# Interface swaps in an antibody Fv designed against a phage portal protein

Target, phage portal protein: MVSGLKAFLKQNKKGEETKDVLLPSFEEPVKIRVLSAREADLINDRCFVNKPGRNGRQERVFDGVKYNREICIASIVVPDLNDKELQDSYGTMGASELFGTMFNWGESALILEAVTELSGINQTFQDKVDEAKN

Starting Fv, numbered sequentially along each chain: VH: QITLKESGPTLVKPTQTLTLTCTVSGFSVSTYGVNWIRQPPGKALEWLGVIFLAGFKFYNAAFMSRLTITKDNSKNQVVLTMNNMDPVDTATYYCARMSPVDNDKPKDYWGQGTLVTVSS VL: DIQMTQSPSSLSASVGDRVTITCKASQDVYRHLAWYQQKPGKAPKLLIYDASNRATGVPDRFSGSGYGTDFTFTISSLQPEDIATYFCQQQREPLLTFGQGTKLEIK

Backbone model:
Amino acid sequence: MVSGLKAFLKQNKKGEETKDVLLPSFEEPVKIRVLSAREADLINDRCFVNKPGRNGRQERVFDGVKYNREICIASIVVPDLNDKELQDSYGTMGASELFGTMFNWGESALILEAVTELSGINQTFQDKVDEAKN
Amino acid sequence: QITLKESGPTLVKPTQTLTLTCTVSGFSVSTYGVNWIRQPPGKALEWLGVIFLAGFKFYNAAFMSRLTITKDNSKNQVVLTMNNMDPVDTATYYCARMSPVDNDKPKDYWGQGTLVTVSS
Amino acid sequence: DIQMTQSPSSLSASVGDRVTITCKASQDVYRHLAWYQQKPGKAPKLLIYDASNRATGVPDRFSGSGYGTDFTFTISSLQPEDIATYFCQQQREPLLTFGQGTKLEIK
């Protein structure tokens, strides 16, 4: 057993946690992984857009719909959304278009529910943004 | 045998709060999401919202300021609460399991619906 | 919001006729389009999902086609029990919008 600071060295970090999500349209589950705090922060930061506020001043507005999509796409490890054969079978280019074509909204919401639980993402922040737009 | 049944008042006065209960049998609300949909007389269906297995909720933006969906896993019930009712909210209200898969193909299960009339 | 527009709003046809109903989305919904049947006094019933796939127990005379914004629902040989209102629903994003419906009657 390692102890103290040595327990937190990169080589002693446990492997990534995953979870299977069974979706109605597919015989095999989708496999998701835990997002790191760094990954979640980077996704969060790129989901702000500038919009005109009151009196014409620019206002940064959080795009919760984009955020929800981005965390799902980043979390999925199986199937590989970057696989060319998979993208071609749906007539799409890139992981974002594939995700939207492959899964209907109900299925994407099930993935989102699983990702937020597995990665400990706070529903309260998402609720505030999604309730404004959903 | 899978069933959903809506229950609650059939007459509500303007400004009052509507509370409808969907009682589910044949599956658990802890394993499938439940939707609320309404249909004003002679008009299109309107999706109101959904509560998923772990309690994750989505609402129609037009109603989200006055709409709440909750559930009780132990009673196998889903509850719709809608504040500040108006005569335009008169409709048949349905709860439904709109899961795309049962066996090999998607199948929806709907309650029979309950007509809620909003008038003085 | 994605708006769904159906045509026609009502239709009268004879037993054995081929019936066609169309649905247009205001935005691309890919294949995330469902068709429902609602008989008088009853809850809706899913007939077609993902634009073209029949749901459990749906007879072969019901079919759907389309992708993106333009969708077609067909009854190949109308039967007396097909008296109903038919409507589409997009399943790409909330509001999960329904079409206004097409009321089908038998001559």

All structures and effects on binding were predicted computationally, not measured.

## Heavy-chain p.Phe58Trp + light-chain p.Arg92Leu

This mutant ranked lower than the starting Fv, which remained the template, the best design so far. Heavy-chain Phe58 had packed against target Trp105, which light-chain Arg92 only grazed. The mutant could not be placed reliably, so crowding by the larger indole ring was only a possible explanation.

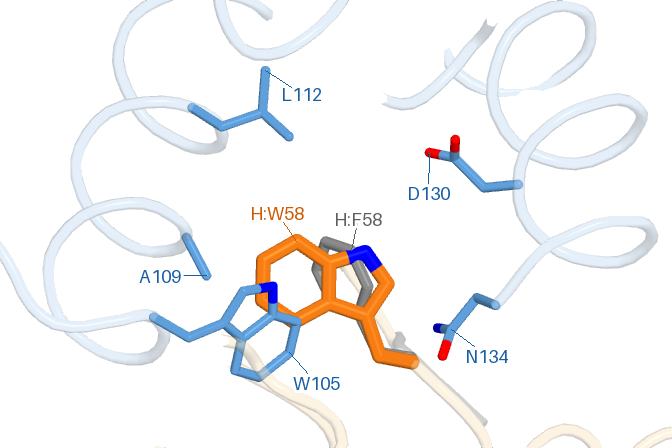
Heavy-chain p.Phe58Trp overlaid on the template pose (old side chain gray, new orange), with target Trp105, Ala109 and Leu112 in blue. Here and below, any dashes link polar atoms that lie close in one sampled model; the text follows the consensus of the predictions, so the two can differ.

## Light-chain p.Arg31Ile + p.His32Ser

Computed binding went down. Light-chain His32 had hydrogen-bonded to the target backbone at Gly100, Thr101 and Phe103 and rested against Phe103 and Asn104, while light-chain Arg31 made marginal contact. No dependable pose emerged, but serine was plausibly too short to cover the same surface.

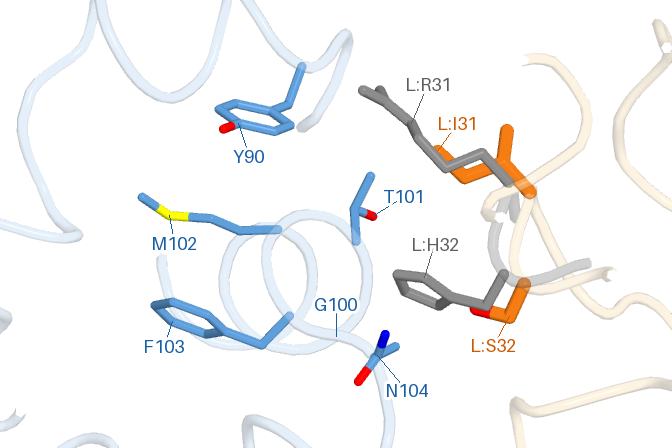
Light-chain p.Arg31Ile + p.His32Ser overlaid on the template pose, near target Tyr90 and Gly100 to Asn104.

## Heavy-chain p.Tyr59Leu + p.Val101Gln

These swaps weakened the modelled interaction and left its geometry uncertain. Heavy-chain Val101 had lain against target Pro24, whereas heavy-chain Tyr59 had no consistent partner. A polar glutamine may have suited the proline ring less well than valine.

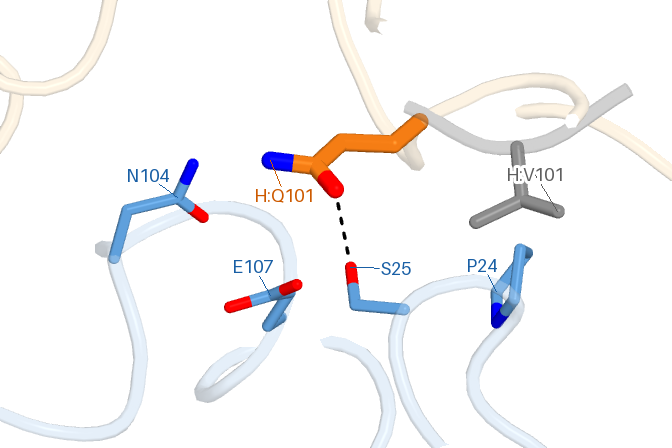
Heavy-chain p.Val101Gln beside target Pro24 and Ser25.

## Heavy-chain p.Phe56Asn + light-chain p.Pro94Asn

The mutant was expected to be a weaker binder. In the template, heavy-chain Phe56 covered target Leu112 and Glu113, and light-chain Pro94 met target Trp105. Two polar amides probably gave up nonpolar packing, although no reliable pose was available to confirm this.

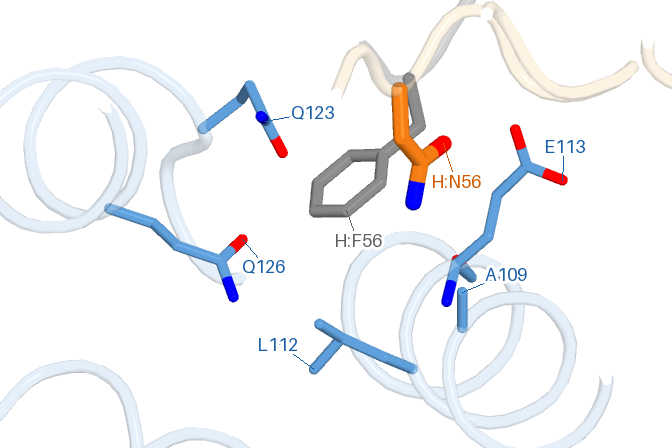
Heavy-chain p.Phe56Asn overlaid on the template pose, near target Leu112 and Glu113.

## Heavy-chain p.Ala54Leu + p.Phe56Leu

The modelled interaction got stronger, and this mutant became the template. Heavy-chain Leu54 kept alanine's backbone hydrogen bond and packing with target Glu113 and also reached target Glu117. Heavy-chain Leu56 still covered target Leu112 and Glu113, and both its backbone and that of heavy-chain Gly55 gained hydrogen bonds to that glutamate. Together, the leucines appeared to settle CDR-H2 around the carboxylate while extending contact along the target helix.

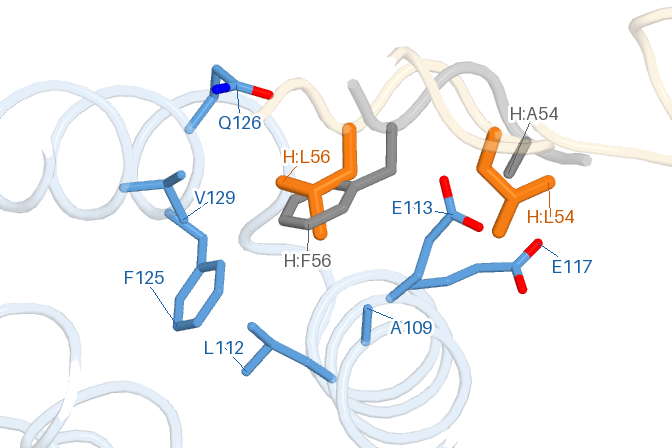
Heavy-chain p.Ala54Leu + p.Phe56Leu with target Leu112, Glu113 and Glu117.

## Heavy-chain p.Phe58Trp + light-chain p.Tyr30Ile + p.Gln91Tyr

Computed binding fell sharply. Heavy-chain Phe58 had contacted target Trp105, Leu112 and Val129, and light-chain Tyr30 had covered target Gly100 and Thr101. Light-chain Gln91 had shared a backbone-to-backbone hydrogen bond with target Trp105. Two bulkier residues may have crowded that tryptophan, but the mutant's placement was too uncertain to tell.

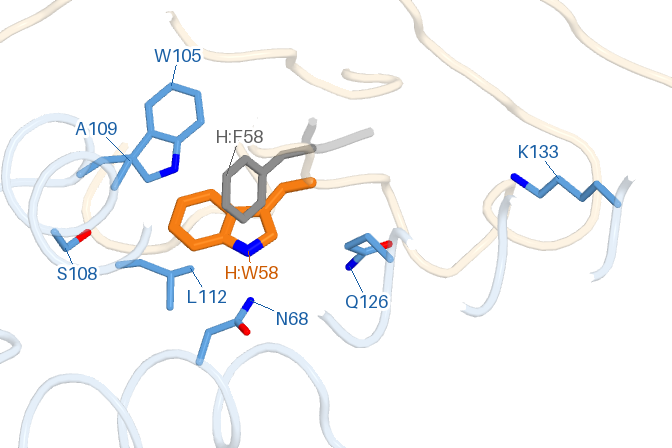
Heavy-chain p.Phe58Trp among target Trp105, Ala109 and Leu112.

## Heavy-chain p.Lys57Ile + p.Asp102His

The ranking was essentially unchanged, and the template was kept. Heavy-chain residue 57 retained its hydrogen bond to target Gln126, as expected for a backbone contact. Heavy-chain His102 packed against target Phe26, where aspartate had only brushed target Pro24, but no net benefit followed.

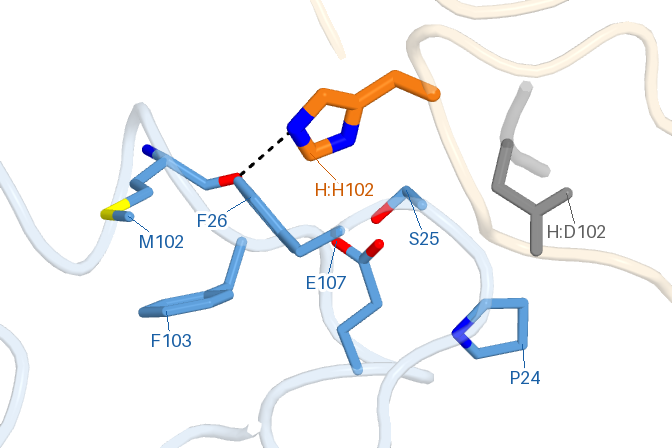
Heavy-chain p.Asp102His near target Pro24, Ser25 and Phe26.

## Heavy-chain p.Phe58Met + p.Pro100Met + light-chain p.Glu93Val

This mutant ranked far lower and had no well-defined pose. Heavy-chain Pro100 had lacked a steady partner, and light-chain Glu93 had only skimmed target Val65 and Trp105. Losing the heavy-chain Phe58 ring beside target Trp105 was therefore a plausible cause, although removing proline could also have loosened CDR-H3.

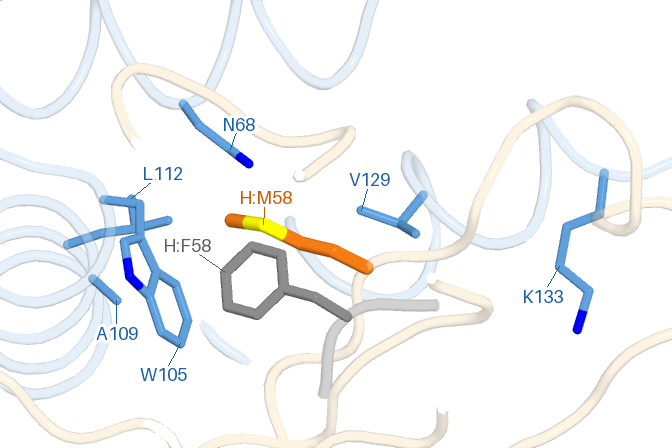
Heavy-chain p.Phe58Met with target Trp105, Leu112 and Val129.

## Heavy-chain p.Phe52Val + p.Leu53Lys + p.Pro100Lys

A weaker binder was predicted. Heavy-chain Phe52 had spanned target Trp105, Ala109 and Leu110, whereas valine met only target Glu113. Heavy-chain Lys53 lost leucine's packing with target Leu110 and its backbone bond to target Glu113, and heavy-chain Lys100 made only glancing contacts. Reduced hydrophobic coverage of the helix probably contributed.

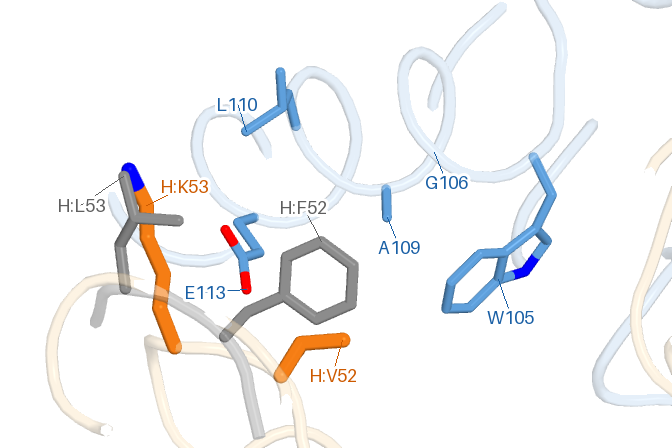
Heavy-chain p.Phe52Val + p.Leu53Lys beside target Trp105, Ala109, Leu110 and Glu113.

## Heavy-chain p.Leu53Tyr + p.Tyr59Gln + p.Asp102Gln

The modelled interaction got weaker. Heavy-chain Tyr53 kept the backbone bond to target Glu113 but packed there instead of on target Leu110, and heavy-chain Phe52 also gained contact with the glutamate. Heavy-chain Gln59 lost a backbone bond to target Lys133, and heavy-chain Gln102 found no regular partner. The added packing apparently did not offset the losses.

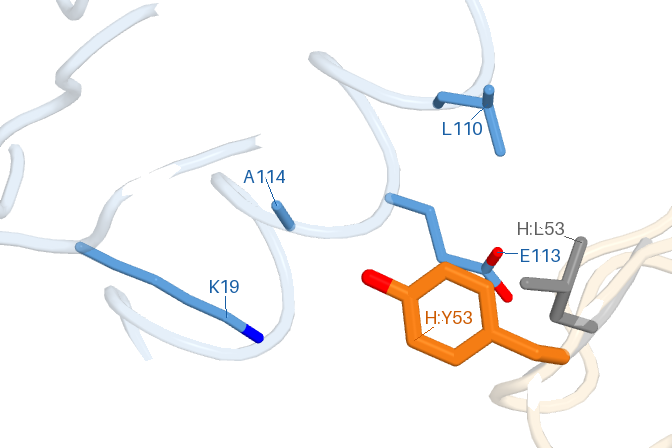
Heavy-chain p.Leu53Tyr near target Leu110 and Glu113.

## Heavy-chain p.Phe52Thr + p.Tyr59Val

Computed binding dropped steeply, leaving no trustworthy pose. Small, polar threonine was unlikely to replace the heavy-chain Phe52 ring across target Trp105, Ala109 and Leu110. The valine may also have disturbed the backbone bond from heavy-chain residue 59 to target Lys133.

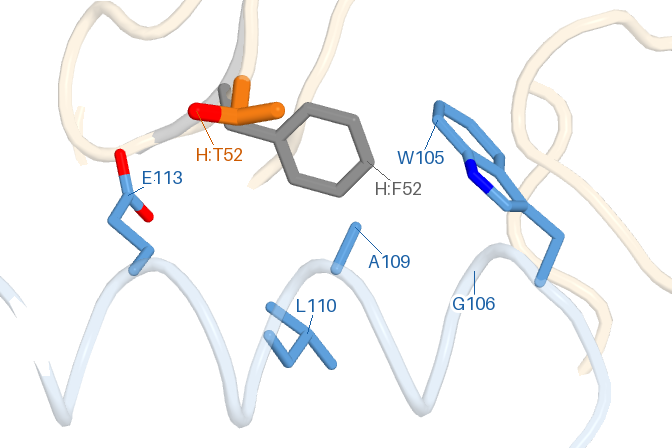
Heavy-chain p.Phe52Thr overlaid on the template pose, near target Trp105, Ala109 and Leu110.

## Heavy-chain p.Phe52Tyr + p.Leu54Phe + p.Leu56Ile

This combination was expected to be a much weaker binder. All three original residues had lain along the target helix, with both leucines bonded through their backbones to target Glu113. An added hydroxyl, a larger ring and branching near the backbone may have spoiled a close fit, but the uncertain pose singled out none of them.

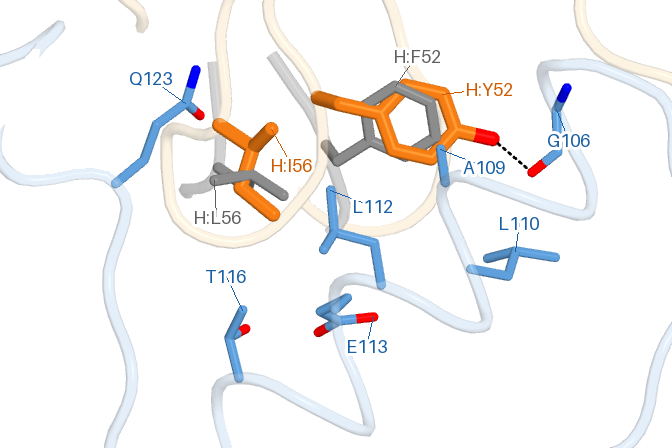
Heavy-chain p.Phe52Tyr + p.Leu56Ile with target Ala109, Leu110, Leu112 and Glu113.

## Heavy-chain p.Asp102Met + light-chain p.Gln91Asp + p.Leu96Arg

The mutant ranked far below the template and could not be positioned with confidence. Light-chain Gln91 and Leu96 had both engaged target Trp105, while heavy-chain Asp102 scarcely reached the target. Placing two charged groups beside the largely nonpolar indole was a likely penalty.

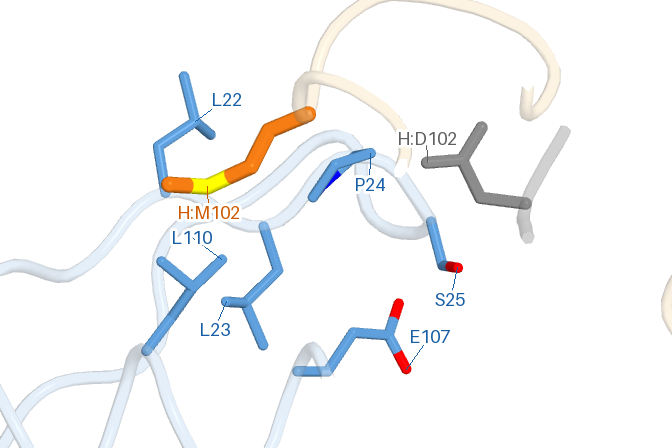
Heavy-chain p.Asp102Met overlaid on the template pose, near target Pro24 and Ser25.

## Heavy-chain p.Phe52Leu + p.Lys57Glu + p.Pro100Ile

Computed binding went up, and all three swaps entered the template. Heavy-chain Leu52 packed against target Ala109 and Glu113, giving up target Trp105 and Leu110; heavy-chain Leu53 also lost the latter. Heavy-chain Glu57 preserved the backbone bond to target Gln126, and heavy-chain Ile100 gained light contact with target Asn104 to Glu107. These contacts did not readily explain the gain, but an aromatic ring at heavy-chain position 52 was evidently dispensable here.

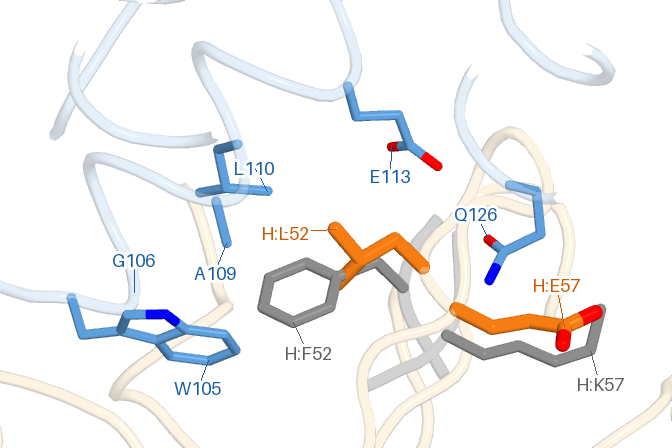
Heavy-chain p.Phe52Leu + p.Lys57Glu with target Ala109, Glu113 and Gln126.

## Heavy-chain p.Leu53Pro + p.Ile100His + light-chain p.His32Phe

This mutant ranked higher and replaced the template. Heavy-chain Pro53 packed against target Leu110, where leucine had met target Glu113, and may have stiffened the loop. Heavy-chain His100 made no lasting contact. Light-chain Phe32 gave up histidine's hydrogen bonds but covered target Thr101, Phe103 and Asn104. Alongside the serine mutant, this suggested that ring packing mattered more there than hydrogen bonding, although neither swap was tested alone.

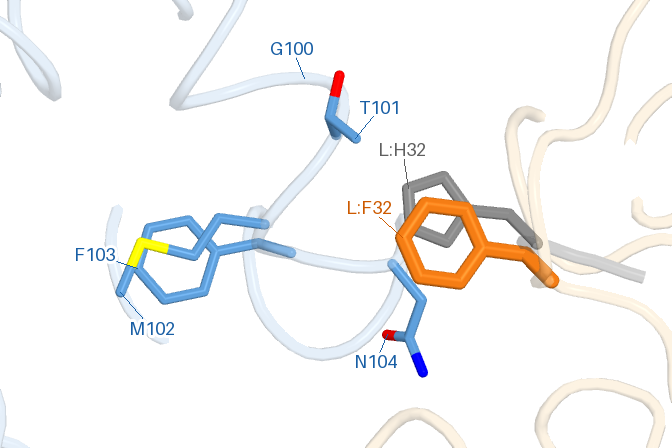
Light-chain p.His32Phe beside target Thr101, Phe103 and Asn104.

## Combined swaps and target preferences

The best design overall carried heavy-chain p.Phe52Leu + p.Leu53Pro + p.Ala54Leu + p.Phe56Leu + p.Lys57Glu + p.Pro100His and light-chain p.His32Phe. It ranked far higher than the starting Fv, and its interface was predicted with moderate confidence.

Final Fv: VH: QITLKESGPTLVKPTQTLTLTCTVSGFSVSTYGVNWIRQPPGKALEWLGVILPLGLEFYNAAFMSRLTITKDNSKNQVVLTMNNMDPVDTATYYCARMSHVDNDKPKDYWGQGTLVTVSS VL: DIQMTQSPSSLSASVGDRVTITCKASQDVYRFLAWYQQKPGKAPKLLIYDASNRATGVPDRFSGSGYGTDFTFTISSLQPEDIATYFCQQQREPLLTFGQGTKLEIK

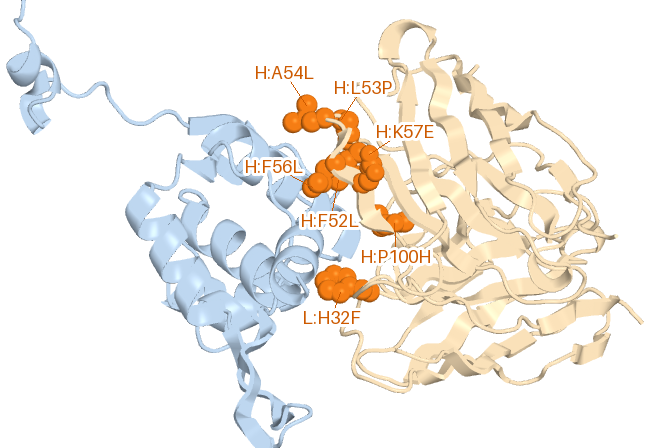
The final complex, with the target pale blue, the binder pale orange and side chains that differ from the start as orange spheres.

The predictions favored an uncharged, mostly hydrophobic pocket for target Trp105, formed by heavy-chain Trp47, Val50 and Phe58 and light-chain Pro94 and Leu96, with a backbone bond from light-chain Gln91. Along the target helix from Ala109 to Glu117, they favored leucines at heavy-chain positions 52, 54 and 56 and proline at 53, with the backbone of residues 54 to 56 holding target Glu113. Against target Gly100 to Asn104, they favored rings at light-chain positions 30 and 32, with light-chain Arg31 bonding to the target backbone.

Because every mutant combined swaps, single-position preferences remained inferences. The predictions argued against polar or charged replacements around target Trp105, tryptophan or methionine at heavy-chain 58, valine, threonine or tyrosine at heavy-chain 52, and small polar residues at heavy-chain 56 or light-chain 32.